Client: The target is a YdhG-like domain-containing protein.

Target sequence: MVRSSAEDVDGYLAEVPEDRREALTRLRRLCRAELTGFEEVMAYGMPAYERNGTAEIAFASQRQCISFYLMRSDVREAFEERLAEQDMGKGCLRFRKPERVDFDLVRDLLKATAAAPGTIC

Starting nanobody: ELQLVESGGGLVQAGGSLTVSCAASGDDFIFAIMGWSRQAPGKERELVAEIDLEDDTKYADTVKGRFTISRDNAKNTLYLQMNSLKPEDTAMYYCAAALLSDLRGNYHWGQGTQVTVSG

Backbone model:
């Protein structure tokens, strides 16, 4: 993982690979639209979304994929069947091709995350 | 809560090899950036090696080519393989984890395991 030194998500998106920028910008837009009451921050070199000091969502451009980190174990359990068809390494969704990002799944995960507090793993 | 327990330290002769391990337990392990730091008597703690969520690694210059960090997520265990050990590597070795969910960026630390290189 190339850790970004960007101070905000605008700067982060300006430095990601061009072929991933549209998909990552759309991920950011979904996060901002669905995660009401969250703050958008940069944490550990990636965009993250926190409430009450705890990050629940993050995403990044990685060496071989776009990663979407879902730290809510209760949401992952609730979506077990839909997530079974995905590359779920280490509790994150990995999309090797930006055109294959499943934005409908991501939106539904974000809605579930925002709907209630829950278990952070 | 996250708990880290190191093991595998000991006495080894210069030029030898040793592997130290760190067992992680608790609910927060899955999203941890992990690493090893060391502290010799009278010196400040220094970062030795780090492994991120995608298994990318970084090393201090003083150990590059001699030390290898790895993790086994099925066993929740972090390893540091130390080869070509030198007396200067004598230190207490600490396992560390930074949780992605913790925005303050503070490391959680183990108790440490002593590595002593003689000769």
């Amino acid at each position: 993982m190339v850790r970004s030194s960007a101070e905000d998500v605008d700067g982060y998106l300006a430095e990601v690979p061009e072929d991933r920028r549209e998909a990552l910008t759309r991920l950011r837009r979904l996060c901002r639209a669905e995660l009401t009451g969250f703050e958008e921050v940069m944490a550990y070199g990636m965009p993250a979304y926190e409430r009450n000091g705890t990050a629940e969502i993050a995403f990044a451009s990685q060496r071989q994929c776009i990663s979407f980190y879902l730290m809510r174990s209760d949401v992952r359990e609730a979506f077990e069947e839909r997530l079974a068809e995905q590359d779920m390494g280490k509790g994150c969704l990995r999309f090797r091709k930006p055109e294959r990002v499943d934005f409908d799944l991501v939106r539904d995960l974000l809605k579930a995350t925002a709907a209630a507090p829950g278990t952070i793993c | 809560e996250l708990q880290l327990v190191e093991s595998g330290g000991g006495l080894v002769q210069a030029g030898g090899s040793l592997t130290v391990s760190c067992a992680a337990s608790g609910d927060d392990f899955i999203f941890a950036i992990m690493g090893w730091s060391r502290q010799a008597p009278g010196k400040e703690r220094e970062l030795v090696a780090e492994i991120d969520l995608e298994d990318d690694t970084k090393y201090a210059d003083t150990v590059k080519g001699r030390f290898t960090i790895s993790r086994d997520n099925a066993k929740n265990t972090l390893y540091l393989q130390m080869n070509s050990l030198k007396p200067e590597d004598t230190a207490m070795y600490y396992c560390a984890a930074a949780l992605l969910s913790d925005l303050r960026g503070n490391y959680h630390w183990g108790q440490g395991t002593q590595v002593t290189v003689s000769g």

Consultant: All structures and shifts in binding described here are computational predictions, not observations.

Client: Numbering sequentially along each chain, the first variant is Ile30Asp/Glu50Tyr/Glu54Leu/Asp55Pro. What do the original residues do?

Consultant: Binder Ile30 rests on target Lys90, while Glu50, Glu54 and Asp55 form salt bridges with target Arg3, Arg94 and Lys90, respectively. Glu54 also touches target Gln62 and hydrogen-bonds to Tyr69. The variant ranks lower, so the start remains the working design. No reliable pose emerges, but removing acids that face basic residues is a plausible cost.

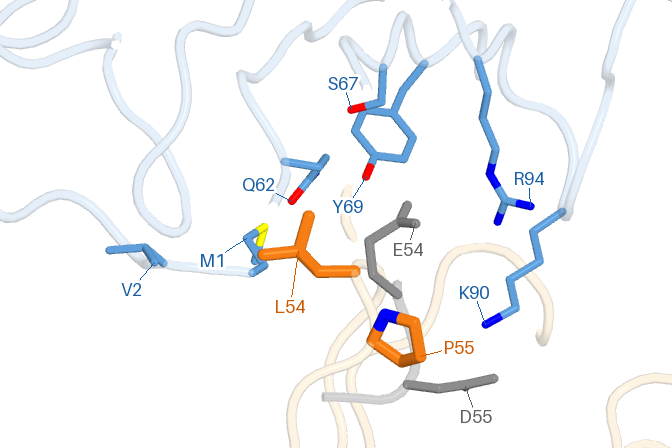
Glu54Leu/Asp55Pro is laid onto the earlier pose near target Gln62, Tyr69, Lys90 and Arg94, with old side chains gray, new ones orange and target residues blue. The close-ups each come from a single predicted structure, whose polar contacts are dashed; some don't hold up in repeat predictions, and the text doesn't count them.

Client: What about Ser101Ala in CDR3, where the backbone hydrogen-bonds to that of target Ala55?

Consultant: The modelled interface improves, and this becomes the working design. The backbone bond persists, though binder Leu103 loses contact with target Val41. The hydroxyl seems dispensable, but the contacts do not explain the gain.

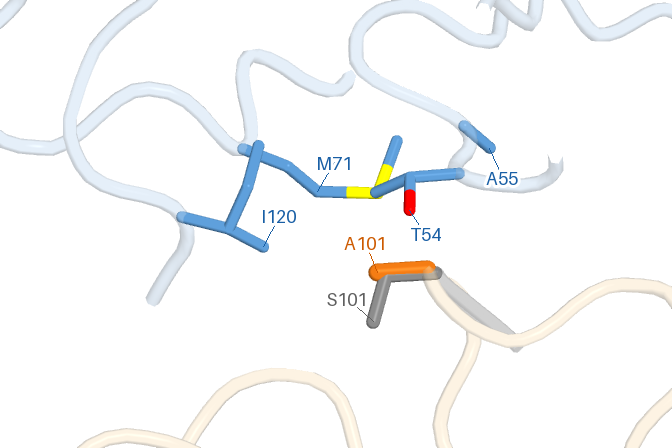
Ser101Ala is shown with target Thr54, Ala55, Met71 and Ile120.

Client: In CDR1, Phe31 lies against target Tyr69, Leu70, Met71, Arg76, Gly91 and Cys121. How does Phe31Glu fare?

Consultant: Predicted affinity falls sharply, and the binder cannot be placed with confidence. Burying a charge in this largely nonpolar patch is probably costly, even with Arg76 nearby.

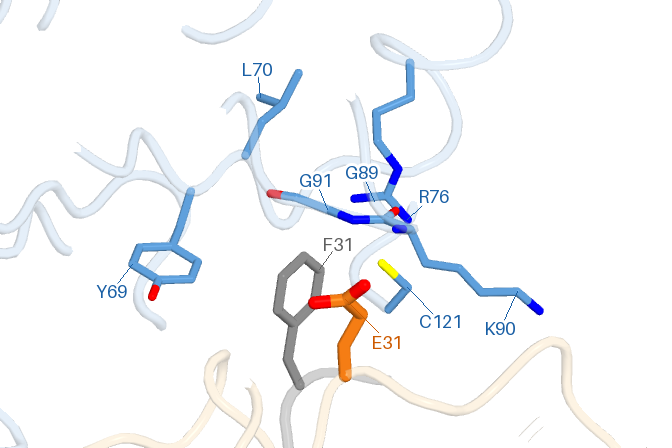
Phe31Glu is shown with target Tyr69, Leu70, Arg76 and Cys121.

Client: And Phe31Leu, at the same patch?

Consultant: It ranks about the same, so Phe31 stays. Leucine still reaches target Met71, Gly91 and Cys121, while some CDR3 contacts rearrange. In this pose, a hydrophobic side chain appears sufficient without an aromatic ring.

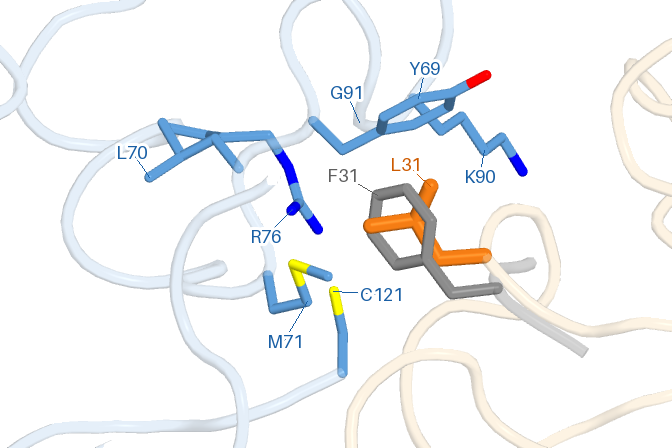
Phe31Leu appears beside target Met71, Gly91 and Cys121.

Client: Asp56 in CDR2 pairs with target Arg63 and hydrogen-bonds to the Met1 backbone. What does Asp56Lys do?

Consultant: The variant is expected to be a much weaker binder, and it has no dependable pose. Lysine would replace attraction to Arg63 with repulsion, which likely contributes.

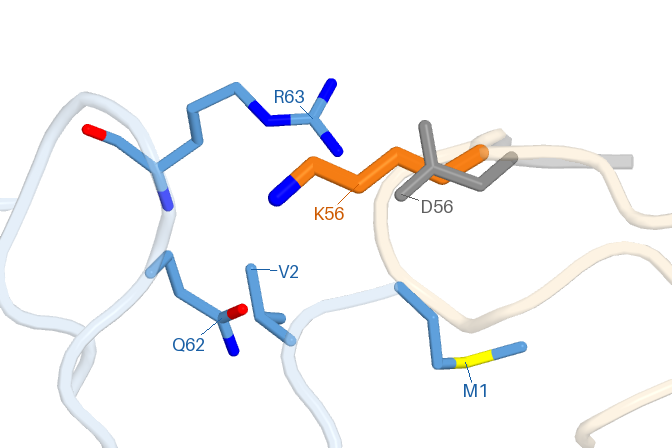
Asp56Lys is shown near target Met1 and Arg63.

Client: What if Glu50Tyr is made alone, at the binder's salt bridge to target Arg3?

Consultant: It is predicted to bind worse. Tyrosine finds no lasting partner on the target, suggesting that a neutral ring cannot stand in for the charge here.

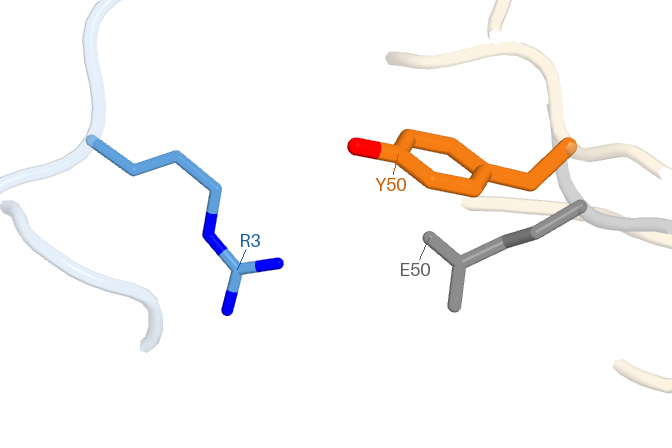
Binder Glu50Tyr is shown with target Arg3.

Client: Next is Ile33Ala/Leu53Asp/Asp55Gly/Arg104Gly. Where do these sit?

Consultant: Binder Ile33 touches target Met1 and Tyr44, and Leu53 touches target Met1 and Tyr69. Asp55 has no steady partner in the working design, and Arg104 only grazes target Gly53. The modelled interface deteriorates.

Ala33 just reaches target Arg3, Asp53 hydrogen-bonds to Tyr69 and the Met1 backbone, and neither glycine holds a contact. The pose shifts, with binder Ile30 replacing Phe31 against target Met71. Lost hydrophobic bulk may outweigh the new bonds, but no single change can be blamed.

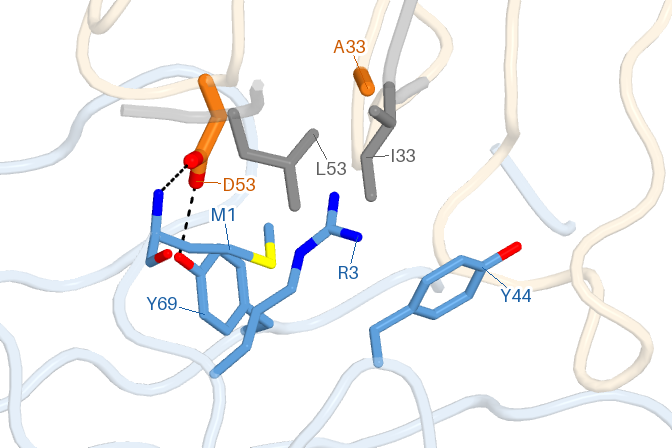
Ile33Ala/Leu53Asp is shown with target Met1, Arg3, Tyr44 and Tyr69.

Client: How about Asp27Tyr/Ile30Glu/Phe31Trp/Ile33Tyr, all in CDR1?

Consultant: Asp27 brushes target Cys121, Ile30 rests on target Lys90, Phe31 occupies the patch around target Met71, and Ile33 meets target Met1 and Tyr44. This variant ranks far lower and lacks a trustworthy pose. Larger rings and a relocated charge may disrupt the loop's fit, though their effects cannot be separated.

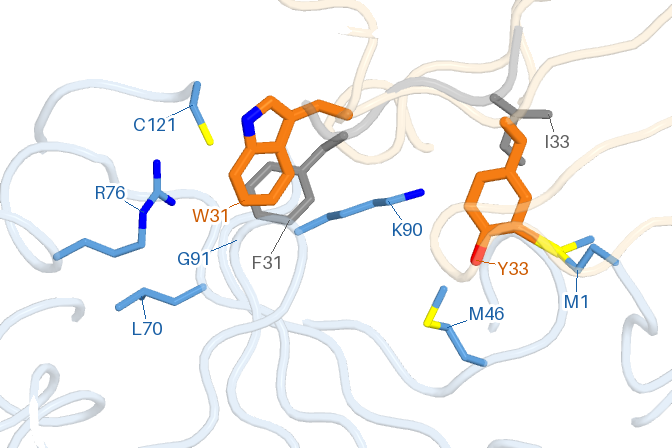
Phe31Trp/Ile33Tyr appears with target Met1, Met46, Leu70, Arg76 and Cys121.

Client: Back at the binder's partner for target Met1 and Arg63, what happens with Asp56Ile?

Consultant: Predicted affinity falls steeply. Isoleucine makes only glancing contact with Arg63, without the salt bridge or hydrogen bond. Since both neutral and positive replacements do badly, the carboxylate itself probably matters.

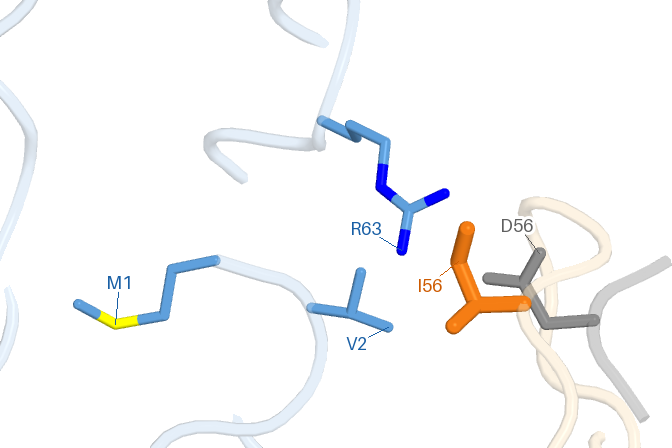
Asp56Ile is shown with target Met1, Val2 and Arg63.

Client: Its neighbor Asp55 currently holds no stable contact. What about Asp55Gln?

Consultant: Predicted affinity is essentially unchanged, and Asp55 stays. Glutamine does not engage the target either, which may explain why this acid can be replaced.

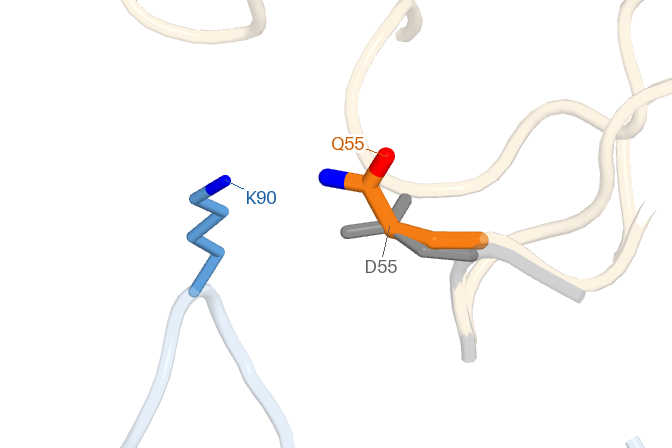
Asp55Gln is shown near target Lys90.

Client: Binder Ala101 has that backbone bond to target Ala55. How does Ala101Glu compare?

Consultant: It is predicted to bind far worse, with no convincing pose. Where backbones approach this closely, there may be room for serine or alanine but not for a long, charged side chain.

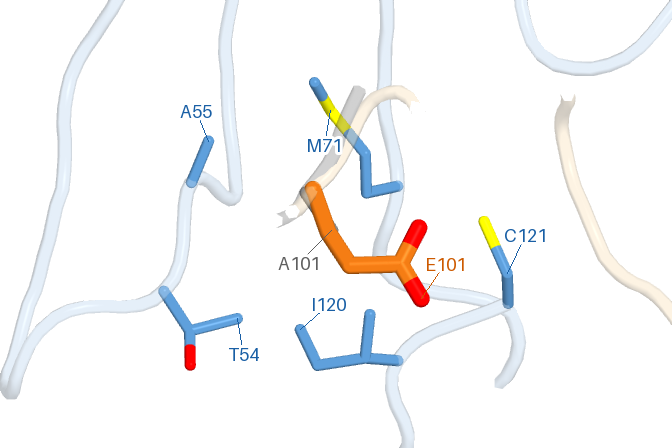
Ala101Glu appears among target Ala55, Met71, Ile120 and Cys121.

Client: Asp52 in CDR2 touches target Met1 and hydrogen-bonds to its backbone. What does Asp52Glu do?

Consultant: It ranks higher and joins Ala101 in the working design. Glu52 itself keeps no steady contact, but the pose shifts. Binder Asp28 gains a backbone hydrogen bond to target Arg76, Phe29 meets target Cys121, and Ile30 moves from target Lys90 to Met71 as Phe31 withdraws. The benefit may be indirect, though a similar shift accompanies the lower-ranked variant containing Leu53Asp, so these contacts are not a full explanation.

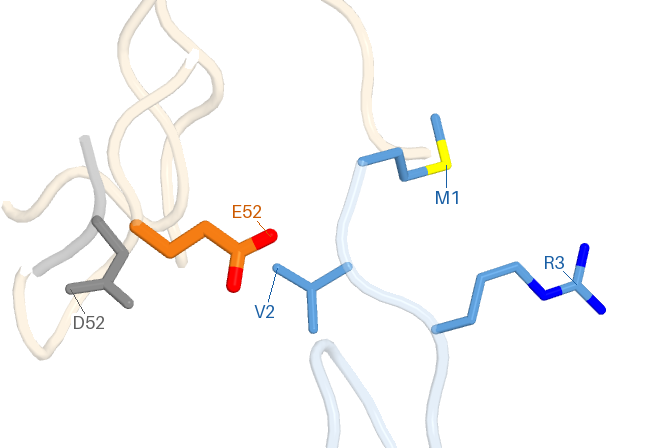
Asp52Glu is shown with target Met1, Val2 and Arg3.

Client: Leu103 in CDR3 lies against the target's Glu50 and Ala55. What about Leu103Thr?

Consultant: This is expected to be a weaker binder, so Leu103 stays. Threonine hydrogen-bonds to target Glu50 and touches Val41, Ala43 and Ala55. However, the pose shifts again: binder Phe31 returns to the target, and the new contacts of Asp28, Phe29 and Ile30 disappear. Those distant losses may outweigh the local gain.

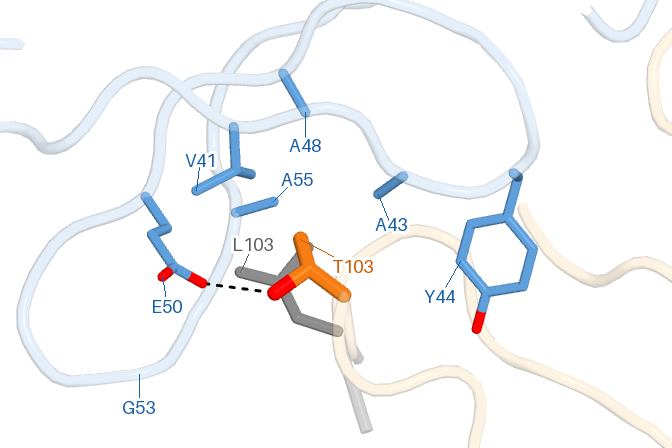
Leu103Thr is shown with target Val41, Ala43, Glu50 and Ala55.

Client: And Ile33Phe/Leu53Ile/Leu103Ser/Gly105Val?

Consultant: Beforehand, Ile33 contacts target Tyr44, which Gly105 only skims. Leu53 touches target Met46 and Tyr69, and Leu103 touches target Glu50 and Ala55. The variant ranks about level and is not carried forward.

Phe33 and Val105 both lean on Tyr44, Ile53 keeps Tyr69, and Ser103 hydrogen-bonds to target Glu50. Elsewhere, binder Leu99 gains a backbone bond to Tyr44 while Asp28 loses its bond to target Arg76, so gains and losses may cancel.

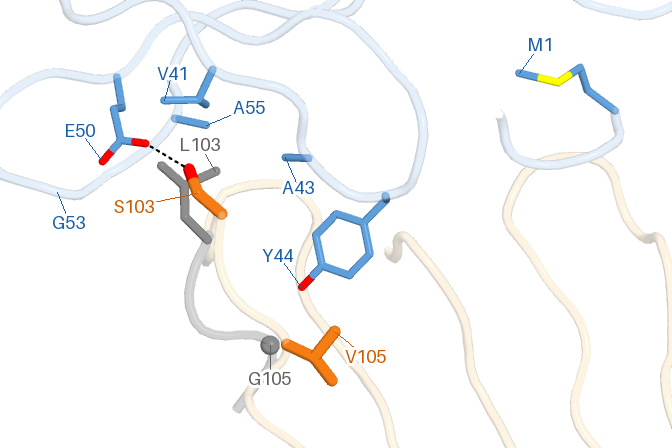
Leu103Ser/Gly105Val appears with target Tyr44, Glu50 and Ala55.

Client: Binder Asp27 now has no persistent target contact. What happens with Asp27Pro?

Consultant: The modelled interface deteriorates badly. Proline scarcely reaches target Ile120. Despite some new CDR2 contacts, binder Asp28, Ile30 and Glu54 lose backbone hydrogen bonds to target Arg76, Cys121 and Arg63, respectively. Proline restricts backbone geometry, so it may distort CDR1 even from the edge of the interface.

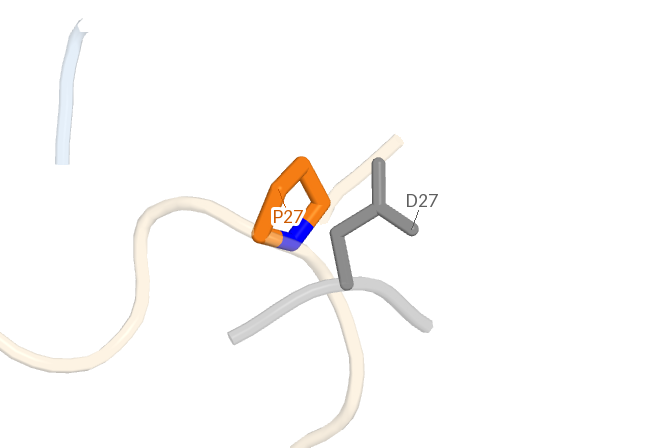
Asp27Pro is shown with the old binder laid onto the new pose and no target residue near enough to draw.

Client: What about Phe31Leu/Ile33Tyr/Glu52Asp/Leu103Thr?

Consultant: Phe31 and Glu52 have no steady partners, Ile33 rests on target Tyr44, and Leu103 meets target Glu50 and Ala55. Predicted affinity rises, making this the working design.

Tyr33 keeps Tyr44 and adds packing and a hydrogen bond with target Arg3. Thr103 touches target Ala43 and hydrogen-bonds to target Glu50. Leu31 has no lasting contact, and Asp52 just brushes target Met1 and Arg3. Tyr33 is a plausible contributor, but no variant isolates it. Context evidently matters, since Leu103Thr alone ranks lower and Glu52Asp reverses a favorable change.

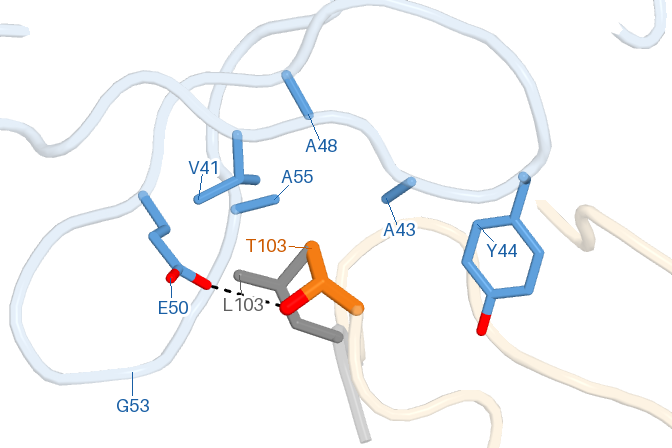
Leu103Thr is shown in this combination with target Ala43, Tyr44, Glu50 and Ala55.

Client: Which design comes out best overall?

Consultant: That one, which is predicted to bind far better than the start and has a confidently modelled interface. Its net changes are Phe31Leu/Ile33Tyr/Ser101Ala/Leu103Thr.

Its sequence is: ELQLVESGGGLVQAGGSLTVSCAASGDDFILAYMGWSRQAPGKERELVAEIDLEDDTKYADTVKGRFTISRDNAKNTLYLQMNSLKPEDTAMYYCAAALLADTRGNYHWGQGTQVTVSG

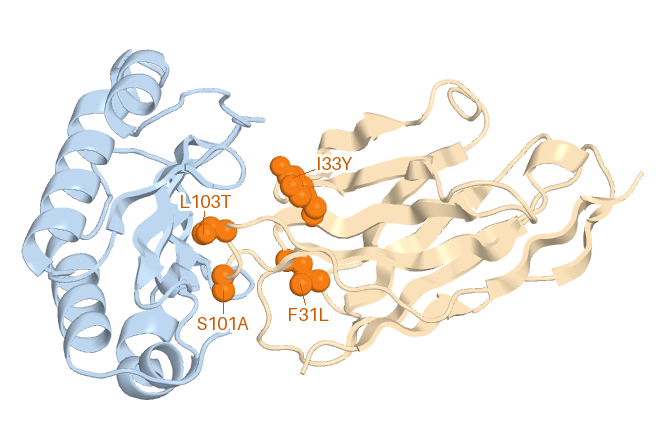
The whole complex shows the target in pale blue and the binder in pale orange, with side chains that differ from the start as orange spheres.

Client: So what does this target want from a binder?

Consultant: The predictions favor acids at binder positions 50 and 56, facing target Arg3 and Arg63, and a small alanine at 101, whose backbone pairs with target Ala55. Single changes support these most directly.

In the best model, hydrophobic Ile30, Leu53 and Leu100 cover target Tyr69, with Ile30 and Leu100 also reaching Met71. Binder Tyr33 spans target Arg3 and Tyr44, and the CDR3 backbone hydrogen-bonds to Tyr44. Position 31 accepts phenylalanine or leucine, while the preferred residues at 52 and 103 appear to depend on accompanying changes.

The predictions disfavor glutamate at 31 or 101, proline at 27, and loss of the acids at 50 and 56. Because one change can shift the whole pose, each new contact is best weighed against what is lost elsewhere.